# Reading an Interface on a DUF5615 Domain, One Mutation at a Time

The target is a DUF5615 domain-containing protein from Archaea, and the sequence shown may be only one domain of it. The binder is a minibinder of 77 residues. Everything below is computed, structures and outcomes alike: each effect on binding comes from a structure prediction model's scoring of the interface, and nothing has been measured.

Target: MGKDEFFSEVVLDEDVPIQIGYKLEGRDIEILSHESSASDKEVLSFAVESEAPLLTKDEDFRERNEEFEHFGILIDNQMHLRDWNLVADTIEKILENIPKEDLRDNVWRVSDYYGVF

Starting binder: SKTEKRIDNLIEKAKKLAKKYKDNREIVRSFFKALVYKFKYKQAKEKGDKKKEKLYEKKAFDSLDFFFNLVKKVASQ

The two are predicted to dock like this:
Amino acid sequence: MGKDEFFSEVVLDEDVPIQIGYKLEGRDIEILSHESSASDKEVLSFAVESEAPLLTKDEDFRERNEEFEHFGILIDNQMHLRDWNLVADTIEKILENIPKEDLRDNVWRVSDYYGVF
Amino acid sequence: SKTEKRIDNLIEKAKKLAKKYKDNREIVRSFFKALVYKFKYKQAKEKGDKKKEKLYEKKAFDSLDFFFNLVKKVASQ
């Protein structure tokens, strides 16, 4: 009902385990991927063109926050060390509870939200 | 710091209430907004960005006040 207020889609950087993508799809989150290996700039540009937040393991995207307007950058450099259901649950909660207007143009450390509930 | 400790304590109190009212979407979302501003405050403090630190301190307290008032309103219904 509030789809226009909250994202229900995300772009995955290549470094994100594919199983996390499958788990997000199981939570009705659309996964958007580009077809080729790409620089950080190209991946972020794809997310901006797609009007979707970006999920990545790469802390270097923090520098991109100042260079582009974007729809949110979610960073989890430890996601491969976690239960991937926990990661997917946490991403779902972030997307469901932070409106687009608050998520965009910010960098979010996903691990800060693990175990909130 | 005193301010950081105060925000942390209020967030923990809010977390317990958000768990109690976990089926109330507005309460849960209000809690997340407060949690977001706590993290933005800490990030600004780490960077030494005094302007953003002051901004996010205010937003953290304002969002916590909103959260607690929302819980009070719901609890009285």
């Amino acid at each position: 009902m509030g789809k226009d207020e909250f994202f229900s889609e995300v772009v995955l950087d290549e470094d994100v385990p594919i199983q996390i993508g499958y788990k997000l799809e199981g939570r009705d989150i659309e996964i958007l991927s580009h077809e080729s290996s790409a620089s950080d700039k190209e991946v972020l540009s794809f997310a901006v063109e797609s009007e979707a937040p970006l999920l990545t393991k790469d802390e270097d995207f923090r520098e991109r926050n100042e260079e582009f307007e974007h729809f949110g950058i979610l960073i989890d450099n430890q996601m491969h060390l976690r239960d991937w259901n926990l990661v997917a649950d946490t991403i779902e909660k972030i997307l469901e509870n932070i409106p687009k207007e608050d998520l965009r143009d910010n960098v979010w450390r996903v691990s800060d939200y693990y175990g909130v509930f | 710091s005193k301010t950081e400790k105060r925000i942390d304590n209020l967030i923990e109190k809010a977390k317990k209430l958000a768990k109690k009212y976990k089926d109330n979407r507005e309460i849960v979302r209000s809690f997340f907004k407060a949690l977001v501003y706590k993290f933005k405050y800490k990030q600004a403090k780490e960077k030494g960005d005094k302007k953003k630190e002051k901004l996010y301190e205010k937003k953290a307290f304002d969002s916590l006040d909103f959260f607690f008032n929302l819980v009070k309103k719901v609890a009285s219904q």

The site combines three kinds of surface. Target helices supply Glu66, Lys93, Ile94, Glu96, Asn97, Asp102, Asp112 and Tyr113. Strands supply Asn106, Val107 and Trp108. Loops add Phe6, Ile98, Tyr114, Gly115, Val116 and Phe117. Greasy and aromatic side chains therefore sit close to acidic and polar ones.

The starting binder meets this surface mostly through its helix 2, with some help from helix 1. Each round changes the current lead, the best design so far, and asks how the predicted binding responds. A mutation is carried forward only if the lead changes.

## Helix 2, from Position 40 to Position 29

Tell me plainly whether K40Q helps or harms the binder's binding.

Prediction: Neither, really; the starting design stays the current lead. Lys40, on the binder's helix 2, only grazes the target's Asn106. Gln40 hydrogen-bonds to the backbone of Val107 and rests on Trp108. The pose shifts too: binder Phe32 gains Lys93, Tyr37 gains a hydrogen bond to Asp102 and Lys52 one to Asn106, while Arg29 loses Asn97 and Leu35 loses Tyr113. Perhaps the gains and losses offset each other.

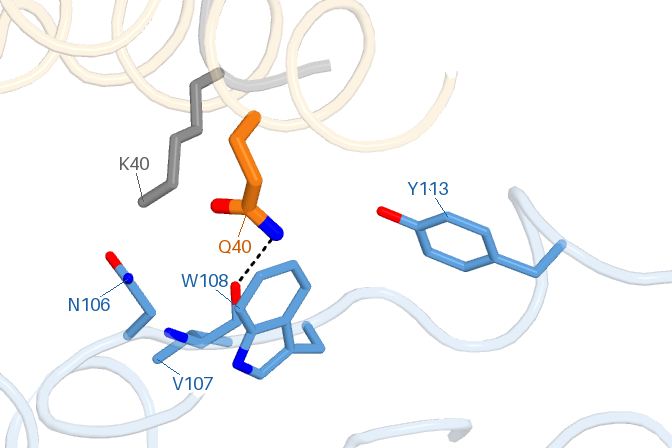
Close-up of K40Q with the target's Asn106, Val107, Trp108 and Tyr113; the old side chain is gray, the new one orange and the target's residues blue. Only one of the repeated predictions is pictured each time, with dashes for its possible hydrogen bonds; the text follows the consensus of the predictions, so the two can differ.

Will the target be bound less tightly after R29P?

Prediction: Yes, less tightly, so the lead is unchanged. Arg29, on helix 2, lies against the target's Phe6 and Asn97 and hydrogen-bonds to the backbone of Glu96. Pro29 cannot be placed with confidence. Proline generally disturbs a helix and has no charged group to offer, which probably explains the loss.

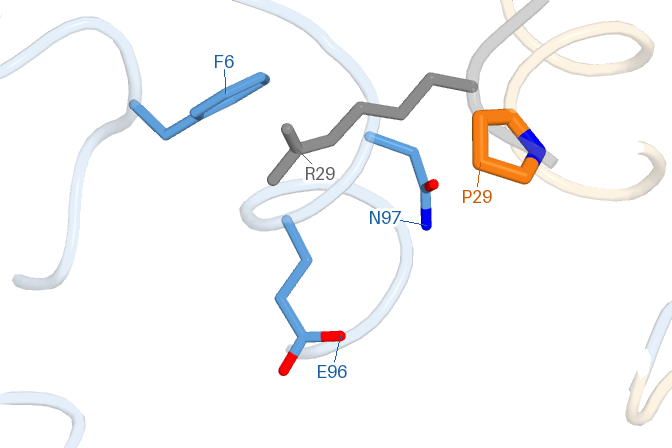
Close-up of R29P with the target's Phe6, Glu96 and Asn97.

With respect to the target, is the R29K variant predicted to be an improvement on the current lead?

Prediction: No, a step backward, and Arg29 stays. The mutation keeps the positive charge beside the target's Phe6, Glu96 and Asn97, yet Lys29 has no reliable position in the model. Charge alone therefore seems not to be enough here; arginine's larger, flatter end group may matter as well.

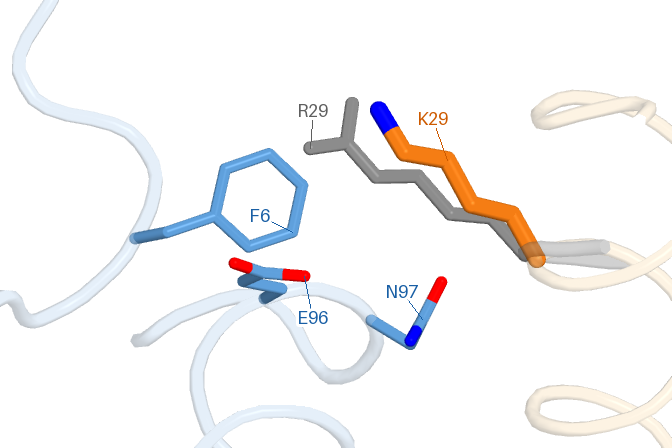
Close-up of R29K with the target's Phe6, Glu96 and Asn97.

Is Q43L likely to be harmful to binding?

Prediction: Yes, likely harmful, and the lead keeps Gln43. This residue is further along helix 2 and has no lasting contact with the target in the current lead. Leu43 is not confidently placed either. The mutation trades a polar side chain for a greasy one, but the contacts do not explain the loss.

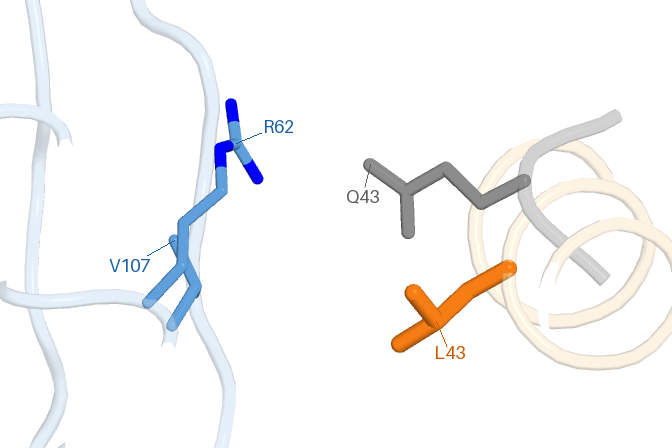
Close-up of Q43L with the target's Arg62 and Val107.

Tell me plainly whether V28P, R29L, L35I and F39V, made together, help or harm the binder's binding.

Prediction: They harm it, by a large margin, and none is kept. All four positions are on helix 2. Before the change, Val28 touches the target's Phe117, Arg29 holds Phe6, Asn97 and the backbone of Glu96, Leu35 covers Tyr113, and Phe39 makes slight contact with Asp112 and Tyr113. None of the replacements has a trustworthy position. A proline within the helix is a plausible source of trouble, but this round cannot divide the blame among four mutations.

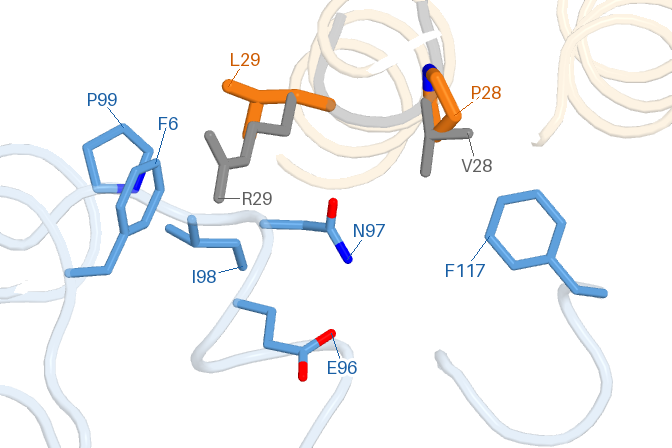
Close-up of V28P and R29L, laid onto the earlier design's pose, with the target's Phe6, Glu96, Asn97, Ile98, Pro99 and Phe117.

## The Side Facing Asp102 and Trp108

Will the target be bound less tightly after K33R?

Prediction: No, about equally tightly; the lead still has Lys33. That helix 2 lysine forms a salt bridge with the target's Asp102, whereas Arg33 settles into no lasting contact. The positive charge remains, but the specific pairing does not. The modelled salt bridge probably contributes little to the predicted binding.

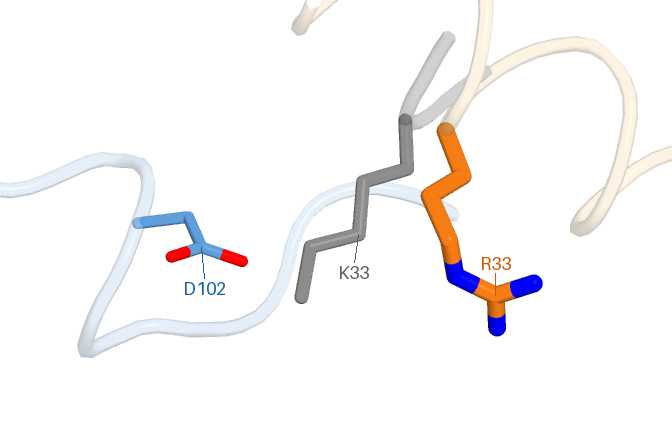
Close-up of K33R with the target's Asp102.

With respect to the target, is the F39H variant predicted to be an improvement on the current lead?

Prediction: Yes, an improvement, and His39 enters the current lead. Phe39, on helix 2, makes only light contact with the target's Asp112 and Tyr113. His39 hydrogen-bonds to Asn106 and lies against Trp108, while binder Phe32 also gains contact with Lys93. Histidine is both polar and aromatic, which likely suits a spot where an asparagine neighbors a tryptophan.

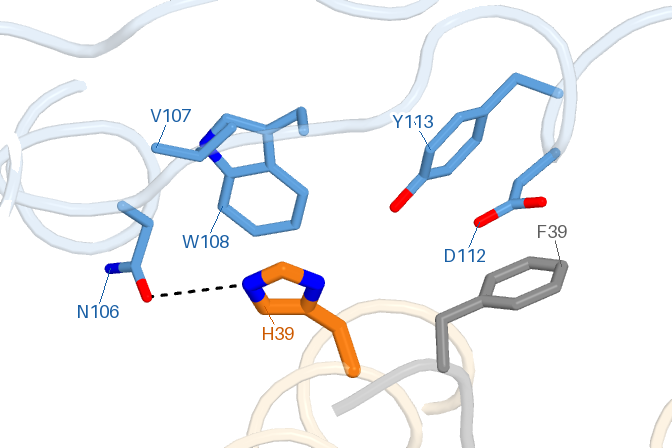
Close-up of F39H with the target's Asn106, Val107, Trp108, Asp112 and Tyr113.

Is V36Y likely to be harmful to binding?

Prediction: Yes, likely very harmful, so Val36 remains. This small helix 2 residue sits against the target's Ile98, Asp102 and Trp108. Tyr36 has no dependable pose. Tyrosine is much bulkier than valine, and the space here may be too tight for it.

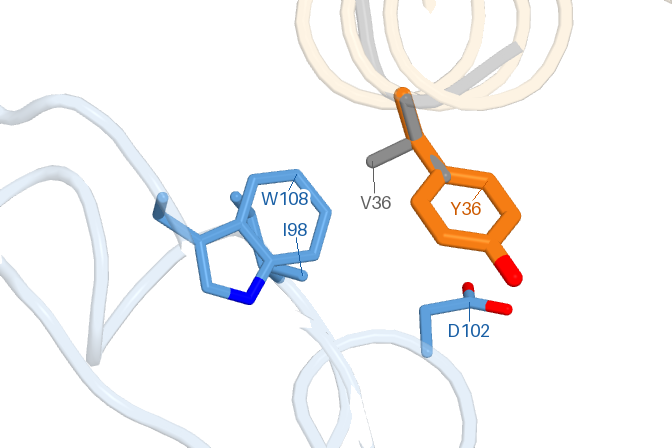
Close-up of V36Y, laid onto the earlier design's pose, with the target's Ile98, Asp102 and Trp108.

Tell me plainly whether V36R helps or harms the binder's binding.

Prediction: Harms, again by a large margin, and the lead does not change. Val36 has the same three target neighbors: Ile98, Asp102 and Trp108. Arg36 might have been expected to pair with the acidic Asp102, but it is not confidently placed. Like tyrosine, arginine is far larger than valine, so size is the simplest explanation that covers both mutations.

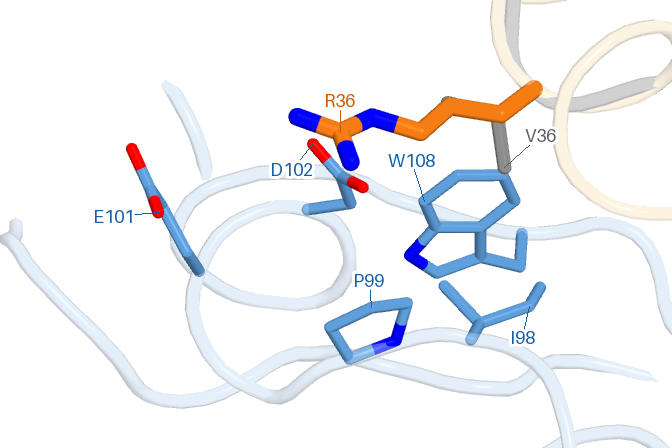
Close-up of V36R, laid onto the earlier design's pose, with the target's Ile98, Pro99, Glu101, Asp102 and Trp108.

## Around Phe32

Will the target be bound less tightly after F32D?

Prediction: Yes, far less tightly, and Phe32 is retained. From the binder's helix 2, Phe32 touches the target's Lys93, Asn97, Ile98, Tyr113, Val116 and Phe117, more residues than any other position reached so far. Asp32 finds no confident place. Aspartate is small and charged, a poor substitute among so many greasy neighbors, even with Lys93 nearby.

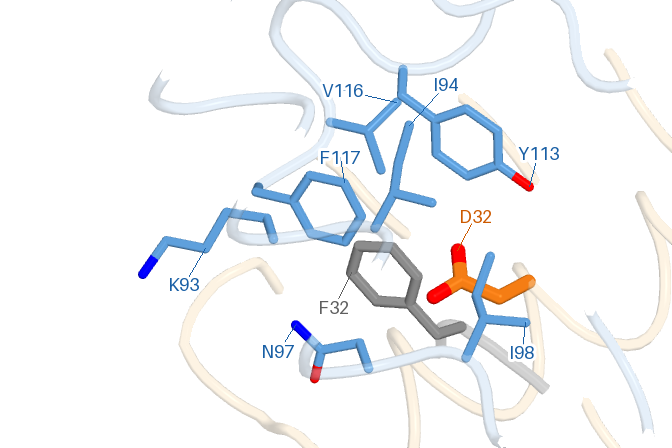
Close-up of F32D with the target's Lys93, Ile94, Asn97, Ile98, Tyr113, Val116 and Phe117.

With respect to the target, is the variant carrying K13E, I27V, F32Y and Y37K predicted to be an improvement on the current lead?

Prediction: No, a step backward, and the lead takes none of the four. Lys13 is on helix 1, the others on helix 2. Only position 32 has lasting target contacts, and Tyr32 keeps every one that Phe32 had: Lys93, Asn97, Ile98, Tyr113, Val116 and Phe117. Positions 13, 27 and 37 have none before or after. The contacts do not explain the loss, and it cannot be pinned on any one mutation.

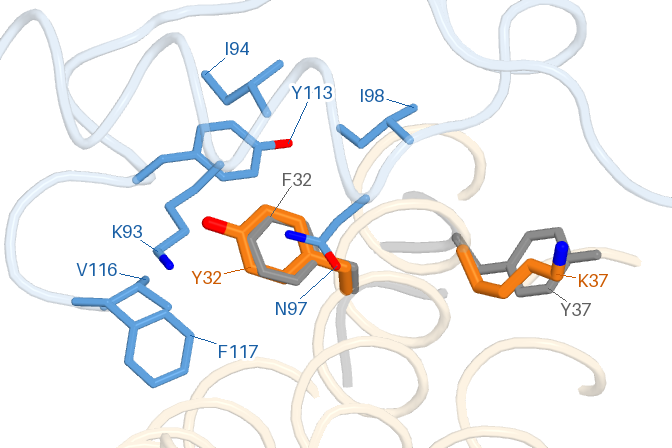
Close-up of F32Y and Y37K with the target's Lys93, Ile94, Asn97, Ile98, Tyr113, Val116 and Phe117.

Is F32I likely to be harmful to binding?

Prediction: Yes, likely very harmful; Phe32 stays in the lead. Ile32 still reaches the target's Asn97, Ile98, Tyr113 and Phe117, but loses Lys93 and Val116. Binder Arg29 also loses Phe6 and its hydrogen bond to the backbone of Glu96. Isoleucine is greasy but not aromatic, so greasiness alone appears insufficient here.

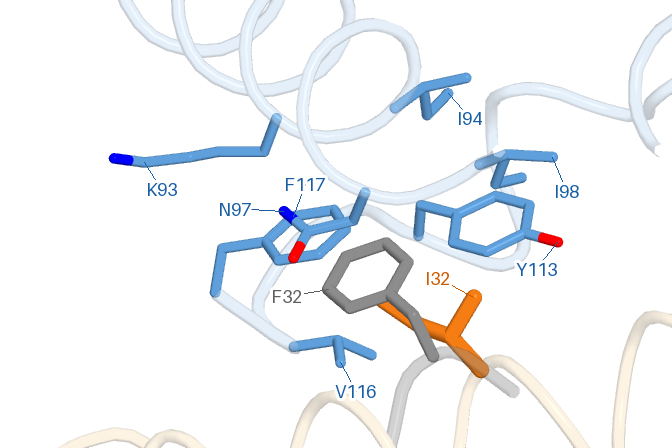
Close-up of F32I with the target's Lys93, Ile94, Asn97, Ile98, Tyr113, Val116 and Phe117.

## Positions 39 to 43

Tell me plainly whether K40Y helps or harms the binder's binding.

Prediction: Helps, and Tyr40 joins His39 in the current lead. In the lead with His39, Lys40 forms a salt bridge with the target's Asp102. Tyr40 gives up that charge pairing but hydrogen-bonds to both the side chain and the backbone of Asp102, and lies against the residue as well. A side chain that is both aromatic and polar may hold this spot better than a flexible charged one.

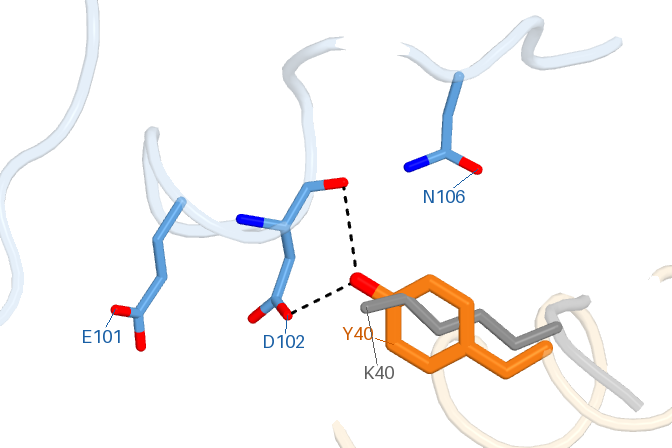
Close-up of K40Y with the target's Glu101, Asp102 and Asn106.

Will the target be bound less tightly after H39Q?

Prediction: Yes, less tightly, so His39 is kept. It hydrogen-bonds to the target's Asn106 and lies against Trp108. Gln39 still touches Trp108 and hydrogen-bonds to the backbone of Val107 instead. Polarity survives the mutation but the aromatic ring does not, and that ring is probably part of histidine's advantage.

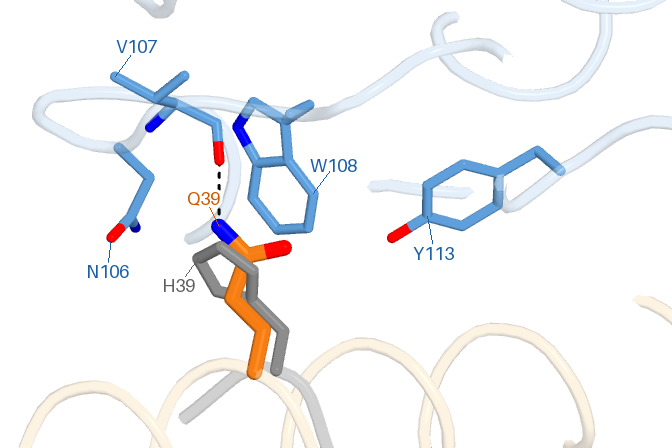
Close-up of H39Q with the target's Asn106, Val107, Trp108 and Tyr113.

With respect to the target, is the variant carrying K5R, K38R, K42R and Q43N predicted to be an improvement on the current lead?

Prediction: Yes, an improvement, and all four mutations are carried forward. Position 5 is on helix 1, the rest on helix 2. Arg5 and Arg38 make no lasting contact, just like the lysines they replace. Arg42 comes lightly against the target's Asp112, while Asn43 keeps only a faint touch on Asn106, where Gln43 had a hydrogen bond. These contacts do not clearly account for the gain, and no single mutation can claim it.

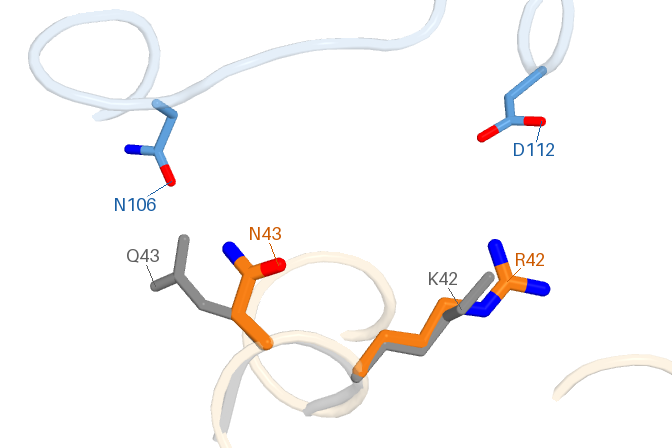
Close-up of K42R and Q43N with the target's Asn106 and Asp112.

## Several Contact Positions Together

Is the combination of K19A, F31R, F32Y and R42L likely to be harmful to binding?

Prediction: Yes, likely very harmful, and the lead is unaltered. Lys19, on helix 1, and Phe31, on helix 2, both rest on the target's Val116. Phe32 covers Lys93, Ile94, Asn97, Ile98, Tyr113 and Phe117, and Arg42 grazes Asp112. None of the four replacements is placed with confidence. Putting a charged arginine where Phe31 meets a greasy valine is one likely problem, but the mutations cannot be separated.

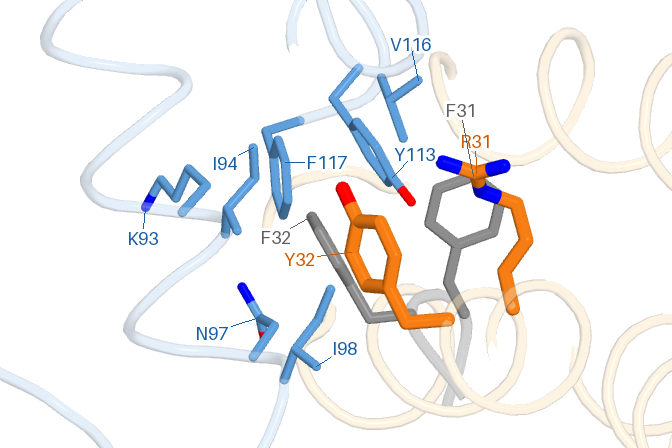
Close-up of F31R and F32Y with the target's Lys93, Ile94, Asn97, Ile98, Tyr113, Val116 and Phe117.

Tell me plainly whether R29M, H39I, Y40N and K47Q, made together, help or harm the binder's binding.

Prediction: They harm it, by a large margin, and the lead keeps its own residues. All four are on helix 2. Arg29 holds the target's Phe6, Asn97 and the backbone of Glu96; His39 engages Asn106 and Trp108; Tyr40 hydrogen-bonds to the side chain and backbone of Asp102; Lys47 lightly meets Glu66. The new residues have no confident positions. The set removes two positive charges and two aromatic side chains, but their shares in the loss are unknown.

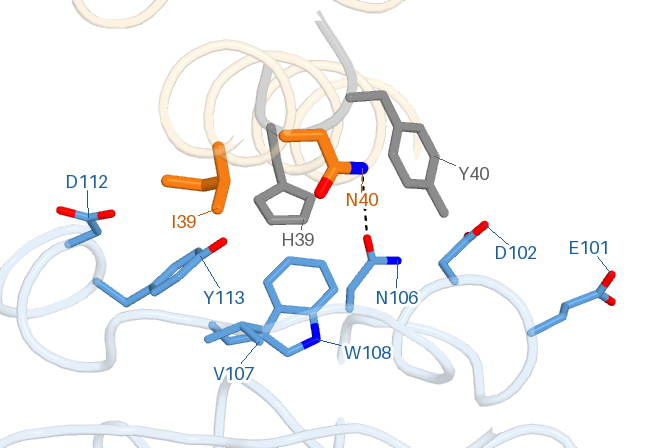
Close-up of H39I and Y40N with the target's Glu101, Asp102, Asn106, Val107, Trp108, Asp112 and Tyr113.

Will the target be bound less tightly after R29I?

Prediction: Yes, far less tightly; Arg29 is still in the lead. Ile29 keeps only faint contact with the target's Phe6 and Asn97, and its side chain cannot form a hydrogen bond. Binder Arg25 takes over the one to the backbone of Glu96 and adds another to Asn97, and Lys19 gains Phe117, but Phe32 loses Tyr113. The substitute contacts evidently do not make up for Arg29 in the prediction.

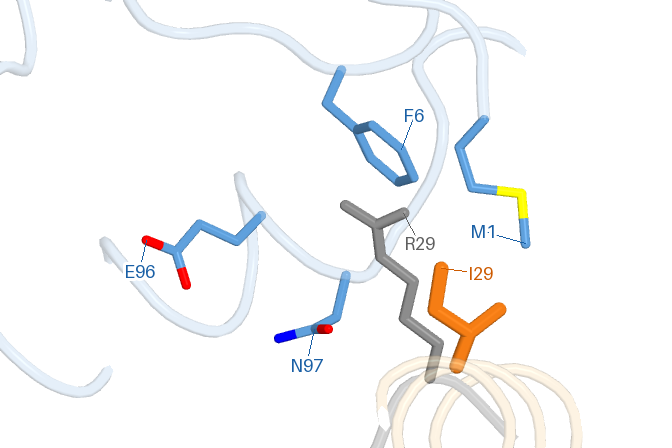
Close-up of R29I with the target's Met1, Phe6, Glu96 and Asn97.

## Helix 3

With respect to the target, is the Y56F variant predicted to be an improvement on the current lead?

Prediction: No, roughly equal, and Tyr56 stays. This helix 3 residue has no lasting contact with the target, and neither does Phe56. Removing one hydroxyl group away from the interface would be expected to matter little.

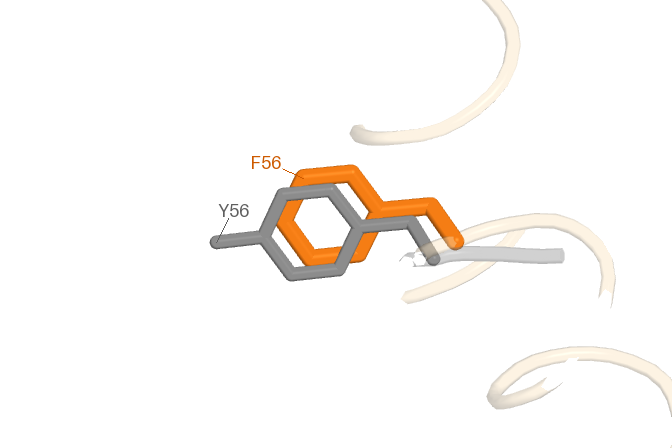
Close-up of Y56F; no target residue is close enough to be drawn.

## The Assembled Interface

The overall best is the lead that carries F39H, K40Y, K5R, K38R, K42R and Q43N. It is predicted to be far better than the starting design, and its modelled interface is confident.

Final binder: SKTERRIDNLIEKAKKLAKKYKDNREIVRSFFKALVYRHYYRNAKEKGDKKKEKLYEKKAFDSLDFFFNLVKKVASQ

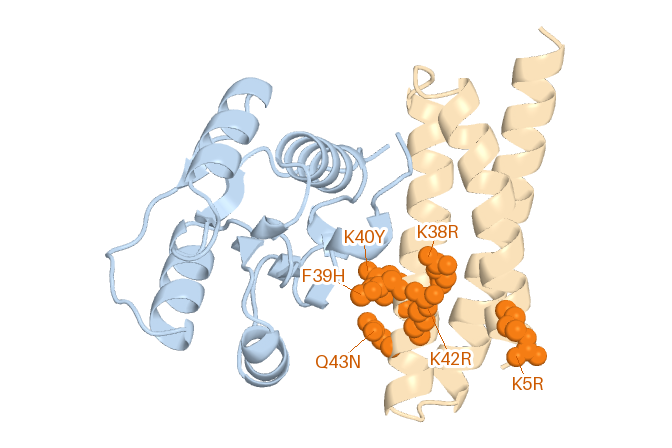
The whole final complex, with the target pale blue, the binder pale orange, and the side chains that differ from the start shown as orange spheres.

## What This Target Wants from a Binder

The predictions favor a binder whose helix 2 carries most of the interface. At position 29 they favor arginine, beside the target's Phe6, Glu96 and Asn97. Lysine, proline and isoleucine each do worse alone, so neither charge nor greasiness is enough by itself.

Position 32 favors phenylalanine, set among Lys93, Ile94, Asn97, Ile98, Tyr113 and Phe117. Aspartate and isoleucine are both predicted to cost a great deal. Tyrosine appears only in losing combinations, so its own effect is unsettled. Position 36 favors a small, greasy valine against Ile98, Asp102 and Trp108; the two larger residues tried there do much worse.

Positions 39 and 40 favor side chains that are aromatic and polar at once: histidine for Asn106 and Trp108, tyrosine for Asp102. Glutamine falls short of histidine at 39, and at 40 it merely matches the original lysine.

Around these, Lys15, Lys19 and Phe31 rest on Val116, and Leu35 on Tyr113. These supporting positions were changed only in combinations or not at all, so their individual worth remains open. The arginines at 5, 38 and 42 and the asparagine at 43 came as a set, and their separate effects are unknown too. Leucine at 43 is predicted to hurt.

What to avoid, then, is proline at position 29, a negative charge at 32, bulk at 36, and giving up the arginine at 29 or the ring at 39. Changes such as K33R and Y56F appear nearly neutral, a reminder that a modelled salt bridge is not always worth much, and that residues away from the interface may matter little.